How does a small protein hold on to a long, helical surface where greasy side chains alternate with polar and charged ones? It must cover the former without stranding the latter away from water. Our target is the type VII secretion system (Wss) protein ESAT-6 from Myceligenerans, and our binder has 69 residues, forming two helices joined by a loop.

Target sequence: MPLQHSAQNVSGLDVEAVRQLSQVLQQSADQIKQAGEQVNAQMQQTEWNGSDASQYEEQWDGELFTQLNQIAERLVEHGQTAERNASEQEGTSNAL

Starting binder: MKSEILEDIEKWLRNKHENIIASFDELEEILKKSSIDERDPYLEMLEELKKELEGFMKKVEEFFKRLAR

Predicted complex (target, then binder):
């Protein structure tokens, strides 16, 4: 019956899910970094007047761009950890 | 003009945010169907990341709102 088929796929299914987690996290990190760089470039090309220049410098430059890069760094770290876990799990399954 | 550029930037950021959240939601569905013992820590991590991204996007929206005044 299909139970043997299910047992054969258990560790393979787990590795696939963890690898997809890693890929999504690292792709999301890249998207966030690209978005931050593109917004930053557009902000630098914008001519800011008076209080708008202060808001840009205080909030975007001083806080938001930094926070965005920190989020991207956490995504990369989690993605790399997930890939390491998938590789370890795949090696264990192959030993059987 | 400047307000059109700012609106385009904000819309573009919101679109990126929505795409990432959708990817995390899809991934959570995949993890819930898996048999891995480490599923619960991964799900918790994804929920924390979504919360962090939503909080960040709220700060971005407030920034653009202040500029539009």
């Amino acid at each position: 019956m299909p139970l043997q088929h299910s047992a054969q796929n258990v560790s393979g299914l787990d590795v696939e899910a963890v690898r997809q987690l890693s890929q999504v996290l690292q792709q999301s990190a890249d998207q966030i970094k690209q978005a931050g760089e593109q917004v930053n470039a557009q902000m630098q090309q914008t001519e800011w007047n008076g209080s708008d220049a202060s808001q840009y410098e205080e909030q975007w430059d001083g806080e938001l761009f930094t926070q965005l890069n920190q989020i991207a760094e956490r995504l990369v770290e989690h993605g790399q950890t997930a890939e390491r876990n998938a590789s370890e799990q795949e090696g264990t399954s192959n030993a059987l | 003009m400047k307000s059109e550029i700012l609106e385009d930037i904000e819309k573009w950021l919101r679109n990126k945010h929505e795409n990432i959240i959708a990817s995390f939601d899809e991934l959570e569905e995949i993890l819930k169907k898996s048999s891995i013992d480490e599923r619960d820590p991964y799900l918790e991590m994804l929920e924390e990341l979504k919360k962090e991204l939503e909080g960040f996007m709220k700060k971005v929206e407030e920034f653009f709102k202040r500029l539009a005044r």

Nothing here is measured: the structures are predictions, and every statement about binding is inferred from them. Each step edits the binder and is compared with the current lead, which at first is the starting design.

## Step 1: Position 52

The binder's Glu52, in the second helix, lies against the target's Ile71 and forms a salt bridge with its Arg74. If the p.Glu52Asp variant were made, would it lose grip on the target?

Yes, its predicted grip would loosen. Aspartate keeps the salt bridge but loses Ile71. Glutamate's extra methylene probably lets it serve both partners, so we keep it.

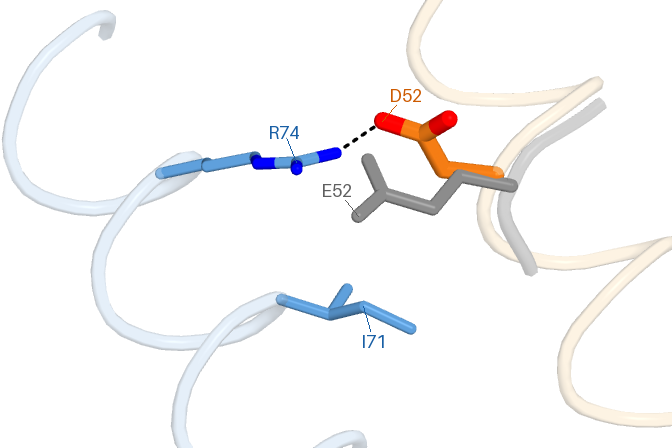
The p.Glu52Asp edit beside target Ile71 and Arg74, with the old side chain gray, the new one orange and target residues blue. The close-ups each come from a single predicted structure, whose polar contacts are dashed; the text counts only contacts that most of the models share.

## Step 2: Position 35

In the binder's loop, Ser35 makes a backbone hydrogen bond to the target's Asp14. Does p.Ser35Leu weaken or strengthen the predicted association?

It does neither to any real degree. Leucine only grazes Asp14 and the hydrogen bond disappears, suggesting that this bond contributes little. Serine stays.

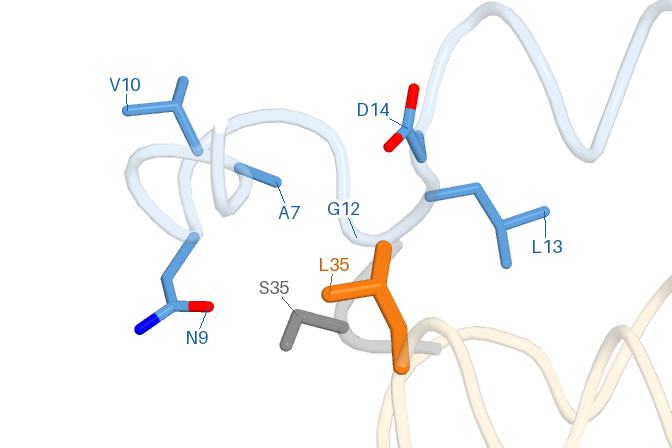
The p.Ser35Leu edit with target residues including Gly12, Leu13 and Asp14.

## Step 3: Position 56

Phe56, in the binder's second helix, rests among the target's Leu64, Gln67, Leu68 and Ile71. With p.Phe56Tyr, does the binder become less sticky in the model?

No, it is predicted to become stickier, and the edit enters the current lead. The ring keeps all four neighbours, while the hydroxyl bonds to the backbone of target Leu64. That added bond plausibly explains the gain, which comes even though binder Ile36 leaves target Asp14 and binder Leu53 leaves target Ile71.

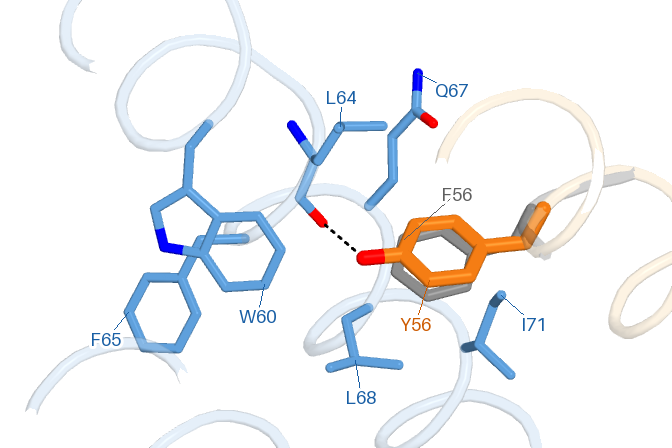
The p.Phe56Tyr edit among target residues including Leu64, Gln67, Leu68 and Ile71.

## Step 4: Positions 20 and 52

The binder's Ile20, in the first helix, meets target Ser28 and Ile32, while its Glu52 engages target Ile71 and Arg74. Would p.Ile20Leu/p.Glu52Gln cost the binder some grip?

Yes, its predicted grip would loosen greatly, and both edits are dropped. Leu20 keeps the same partners, but neutral Gln52 cannot form a salt bridge and hardly reaches either of its own. Binder Phe24 also loses target Val24 and Leu75. The missing charge and the altered branching are both suspects, and this pair cannot separate them.

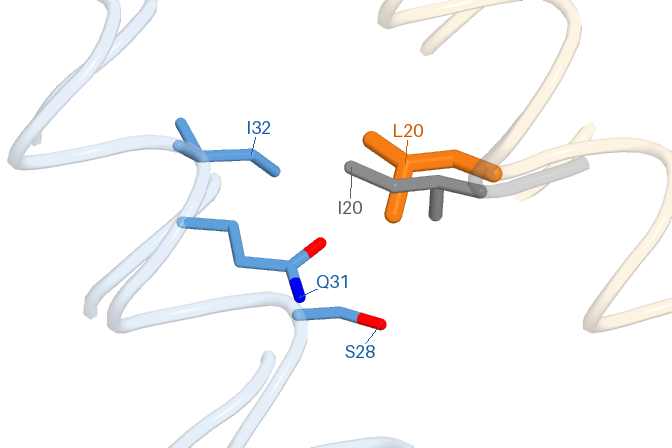
The p.Ile20Leu edit near target Ser28, Gln31 and Ile32.

## Step 5: Position 5

Ile5, near the beginning of the binder's first helix, has no lasting contact with the target. Does p.Ile5Leu weaken or strengthen the association?

Neither, by prediction. Leucine just brushes target Gln42, and binder Tyr42 picks up target Ala82. Exchanging isomers at the rim seems to matter little, and isoleucine stays.

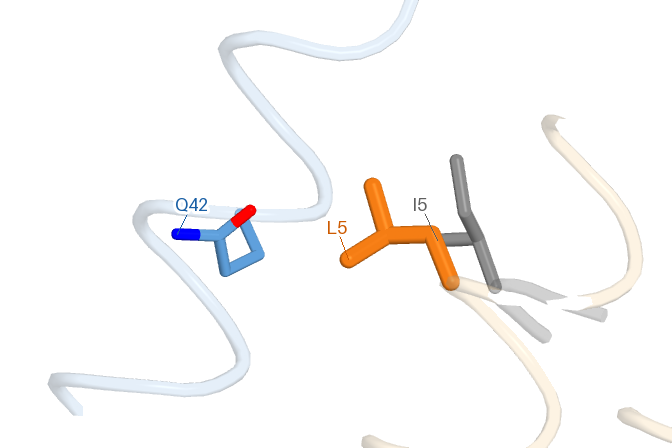
The p.Ile5Leu edit next to target Gln42.

## Step 6: Position 56 again

The binder's Tyr56 touches target Leu64, Gln67, Leu68 and Ile71, and hydrogen-bonds to the Leu64 backbone. Can you tell whether p.Tyr56Ile makes the binder less sticky?

It does make it less sticky in the model, so tyrosine remains. Isoleucine retains three neighbours but loses Leu64 altogether, and contacts elsewhere shift in both directions. Hydrophobicity alone seems insufficient here: of the three residues tried, only tyrosine offers both a long ring and a hydrogen bond.

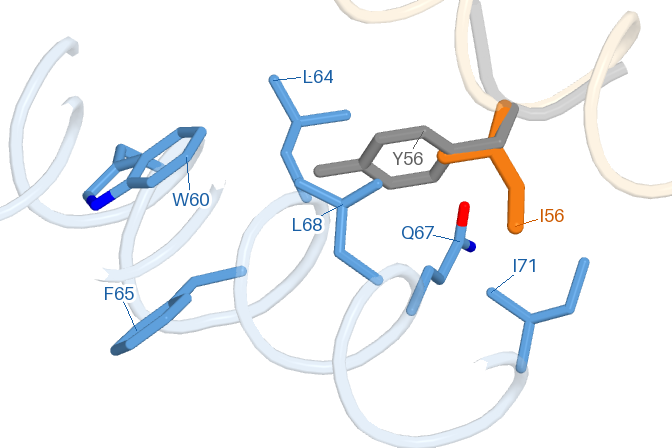
The p.Tyr56Ile edit with target residues including Leu64, Gln67, Leu68 and Ile71.

## Step 7: Positions 9 and 27

Along the binder's first helix, Ile9 contacts target Val39 and Gln42, and Leu27 contacts target Gln20, Leu21 and Val24. If p.Ile9Leu/p.Leu27Met were made, would the binder lose grip?

No, its predicted grip would tighten, and both edits join the current lead. Leu9 keeps the same neighbours, while Met27 trades Val24 for target Ala17. Elsewhere, binder Lys2 bonds to the backbone of target Glu47, binder Phe24 gains target Ser28, and binder Met45 gains target Leu25. The helices may be settling more closely, but neither edit can take the credit alone.

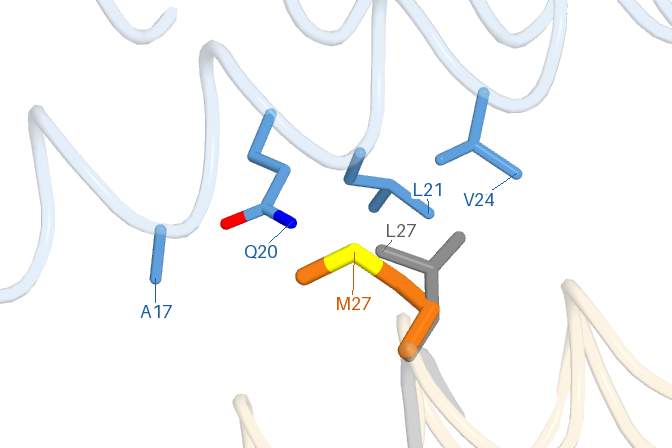
The p.Leu27Met edit beside target Ala17, Gln20, Leu21 and Val24.

## Step 8: Position 5 again

In the current lead, the binder's Ile5 now leans on target Gln42. Does p.Ile5Thr weaken or strengthen the association?

The model says it does neither. The smaller, more polar threonine scarcely meets Gln42, and a few contacts shift at the binder's two ends. As with leucine, the result suggests an undemanding position. Isoleucine is retained.

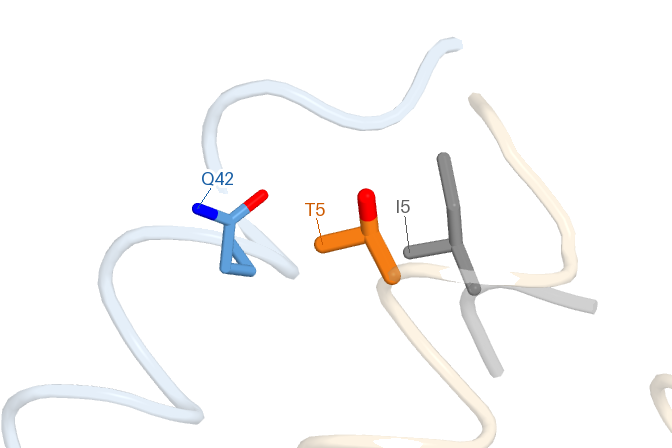
The p.Ile5Thr edit alongside target Gln42.

## Step 9: Position 48

Glu48 sits in the binder's second helix without a steady partner on the target. With p.Glu48Tyr, does the binder become less sticky?

No, it is predicted to be about equally sticky. Tyrosine finds no stable partner either, so its ring probably buries little. The salt bridge from binder Lys59 to target Glu63 disappears without evident cost. The edit is left behind.

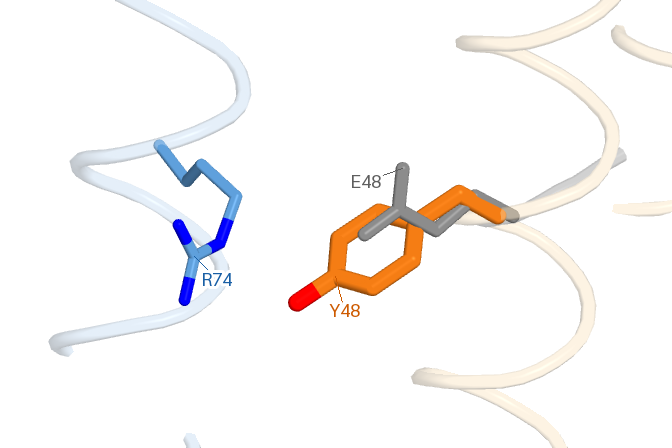
The p.Glu48Tyr edit shown with target Arg74.

## Step 10: Position 36

The binder's loop residue Ile36 currently makes no consistent target contact. Would the p.Ile36Phe variant lose grip?

No, its predicted grip stays about the same. Phenylalanine reaches target Leu13 and Asp14, and binder Ser34 adds a hydrogen bond to that aspartate. These contacts bring no clear benefit, perhaps because they lie at the exposed edge, and Ile36 stays.

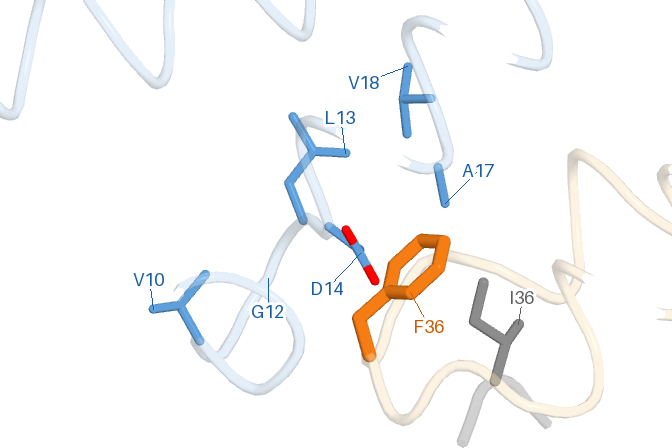
The p.Ile36Phe edit, with the old binder laid onto the new pose, near target residues including Leu13, Asp14 and Ala17.

## Step 11: Positions 49 and 67

In the binder's second helix, Leu49 covers target Leu75 and His78, and Leu67 touches target Trp48 and Asp52. Does p.Leu49Gly/p.Leu67Gln weaken or strengthen the association?

Neither: predicted binding is about level, and the pair is not adopted. Gly49 keeps only a faint touch on Leu75, while Gln67 holds Trp48 and hydrogen-bonds to target Gln55. Binder Ile36 regains target Asp14, but binder Met27 and Met45 lose some packing. Gains may offset losses, so we cannot call either leucine dispensable.

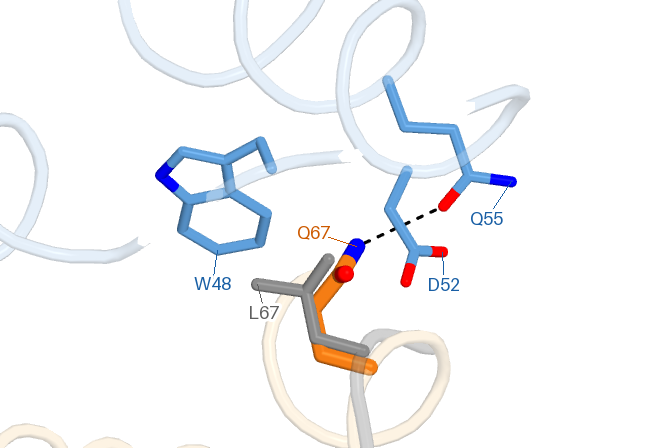
The p.Leu67Gln edit by target Trp48, Asp52 and Gln55.

## Step 12: Position 46

Leu46, in the binder's second helix, sits against target Leu21. Does p.Leu46Trp leave the binder less sticky?

Yes, less sticky by prediction, so leucine stays. Tryptophan spreads over target Leu21, Val24 and Leu25, and new contacts appear near the target's N-terminus. Yet binder Phe24 loses target Leu25, Met27 loses target Ala17, and Lys2 loses its bond to target Glu47. The bulky ring probably displaces neighbours that already fit well.

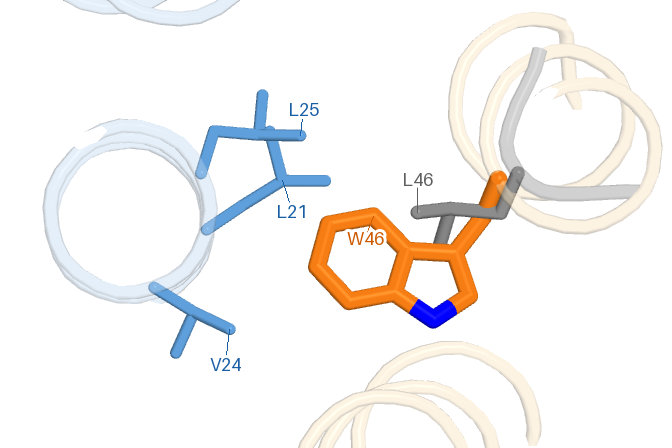
The p.Leu46Trp edit against target Leu21, Val24 and Leu25.

## Step 13: Position 20 again

The binder's Ile20 now touches target Ser28, Gln31 and Ile32. If the p.Ile20Lys variant were made, would it lose grip?

Yes, its predicted grip would loosen sharply, and the edit is discarded. Lysine keeps Ser28 and Gln31, even hydrogen-bonding to the latter, but abandons Ile32. Binder Lys2 also loses its bond to target Glu47. A polar bond seems poor payment for losing a nonpolar partner and bringing in a charge. Given the earlier leucine pair, isoleucine's shape may matter too.

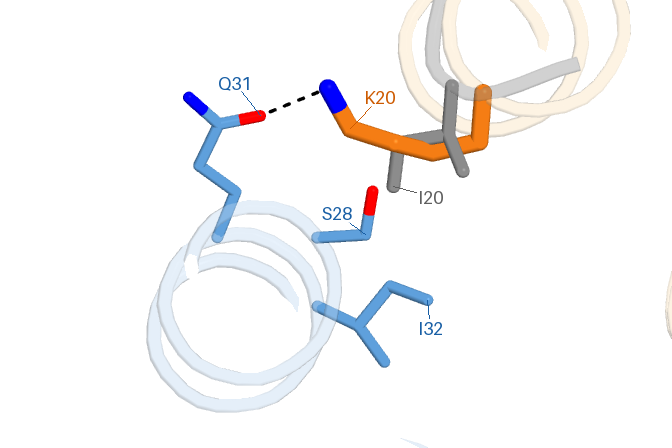
The p.Ile20Lys edit facing target Ser28, Gln31 and Ile32.

## Step 14: Positions 2 and 9

In the binder's first helix, Lys2 touches target Thr46 and bonds to the backbone of target Glu47, while Leu9 meets target Val39 and Gln42. Does p.Lys2Arg/p.Leu9Gln weaken or strengthen the association?

It is predicted to do neither, and the current lead stands. Arg2 gives up both partners and merely skims target Trp48, while Gln9 keeps both of its own. Binder Leu13, Lys59 and Arg66 each shed a contact. Position 9, with one polar neighbour, may accept either kind of side chain.

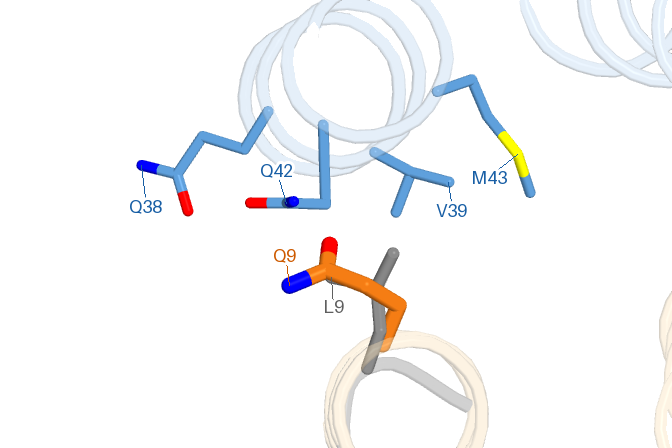
The p.Leu9Gln edit with target Gln38, Val39, Gln42 and Met43.

## Step 15: Position 45

Met45, in the binder's second helix, spans target Leu21, Leu25 and His78. With p.Met45Leu, does the binder become less sticky?

No, it is about as sticky in the model. Leucine holds only His78, which binder Leu49 now loses. The contacts do not explain why these losses cost so little. Methionine is kept.

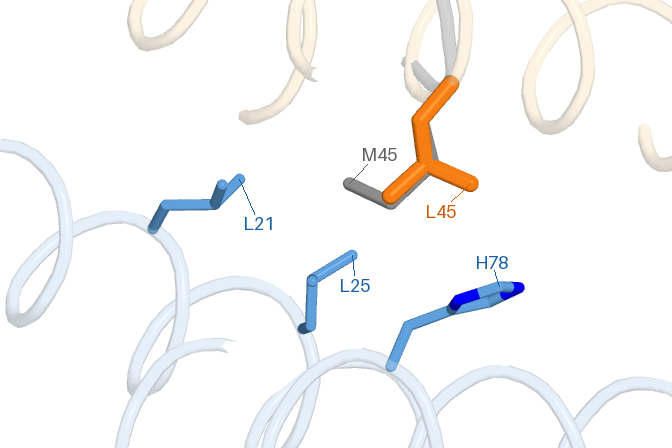
The p.Met45Leu edit near target Leu21, Leu25 and His78.

## Step 16: Position 2 again

Recall that the binder's Lys2 touches target Thr46 and bonds to the target's Glu47 backbone. Would p.Lys2Arg by itself cost any grip?

No, the predicted grip stays much the same. This time arginine preserves both interactions, though binder Leu13 slips off target Val39. Since the earlier pair scored alike without those interactions, they are probably minor. Lysine remains.

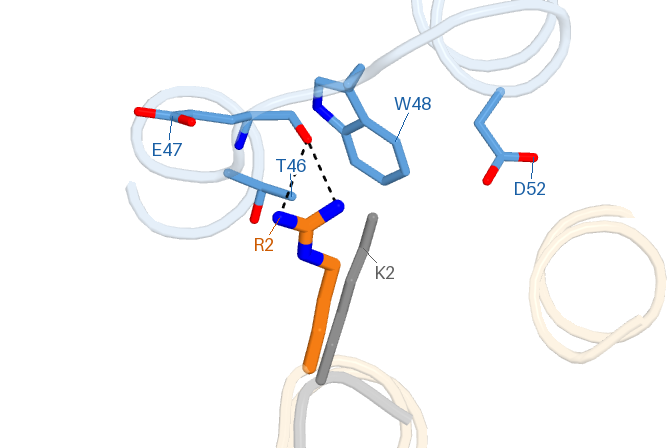
The p.Lys2Arg edit beside target Thr46, Glu47, Trp48 and Asp52.

## Step 17: Position 17

His17, in the binder's first helix, makes only glancing contact with target Leu68. Does p.His17Leu weaken or strengthen the association?

It strengthens the predicted association and is carried forward. Leucine lightly touches both Ile32 and Leu68 on the target. Such faint contacts do not fully explain the gain, but removing a polar ring from between two hydrophobic residues may help.

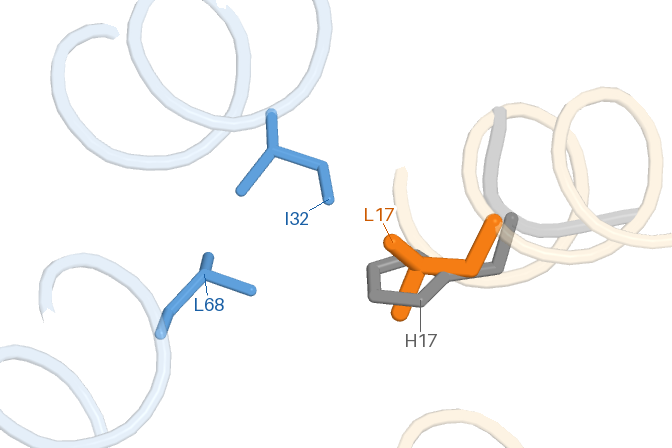
The p.His17Leu edit with target Ile32 and Leu68.

## What the target wants

The best design carries p.Ile9Leu/p.His17Leu/p.Leu27Met/p.Phe56Tyr. Its predicted binding is far better than that of the start, and its interface is modelled with confidence.

Final binder: MKSEILEDLEKWLRNKLENIIASFDEMEEILKKSSIDERDPYLEMLEELKKELEGYMKKVEEFFKRLAR

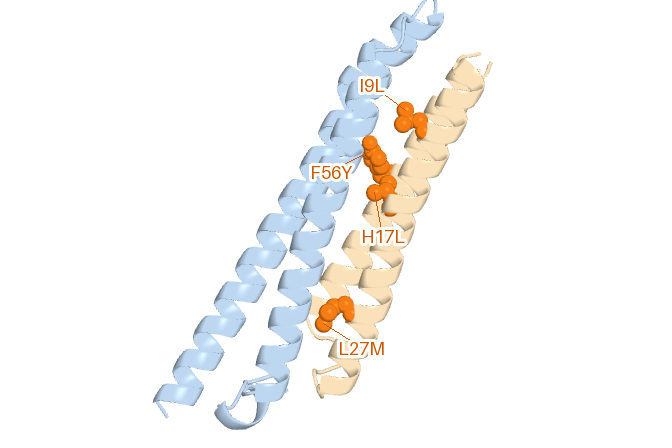
The whole final complex, with the target pale blue, the binder pale orange and the side chains that differ from the start as orange spheres.

The predictions favor a long nonpolar face with a few well-placed polar groups. On the binder's first helix, that means isoleucine at 20 against target Ile32, and leucine at 17 near target Ile32 and Leu68. Leu9 and Met27 are favored as a pair. On the second helix, they favor leucine's modest size at 46 against target Leu21, glutamate at 52 to reach both target Ile71 and Arg74, and tyrosine at 56 to bond to the target's Leu64 backbone.

The binder's aromatic residues Trp12, Phe24, Tyr42 and Phe63 also cover much of the site, though no edit tests them. Binder positions 2, 5, 35, 36, 45 and 48 tolerate the replacements tried, without clear gain.

The predictions argue against lysine at binder position 20, tryptophan at 46, a shorter acid at 52 and isoleucine at 56, and against pairing Leu20 with Gln52. They also caution against adding bulk simply to make more contacts, since a new contact may come at the expense of a neighbour's fit.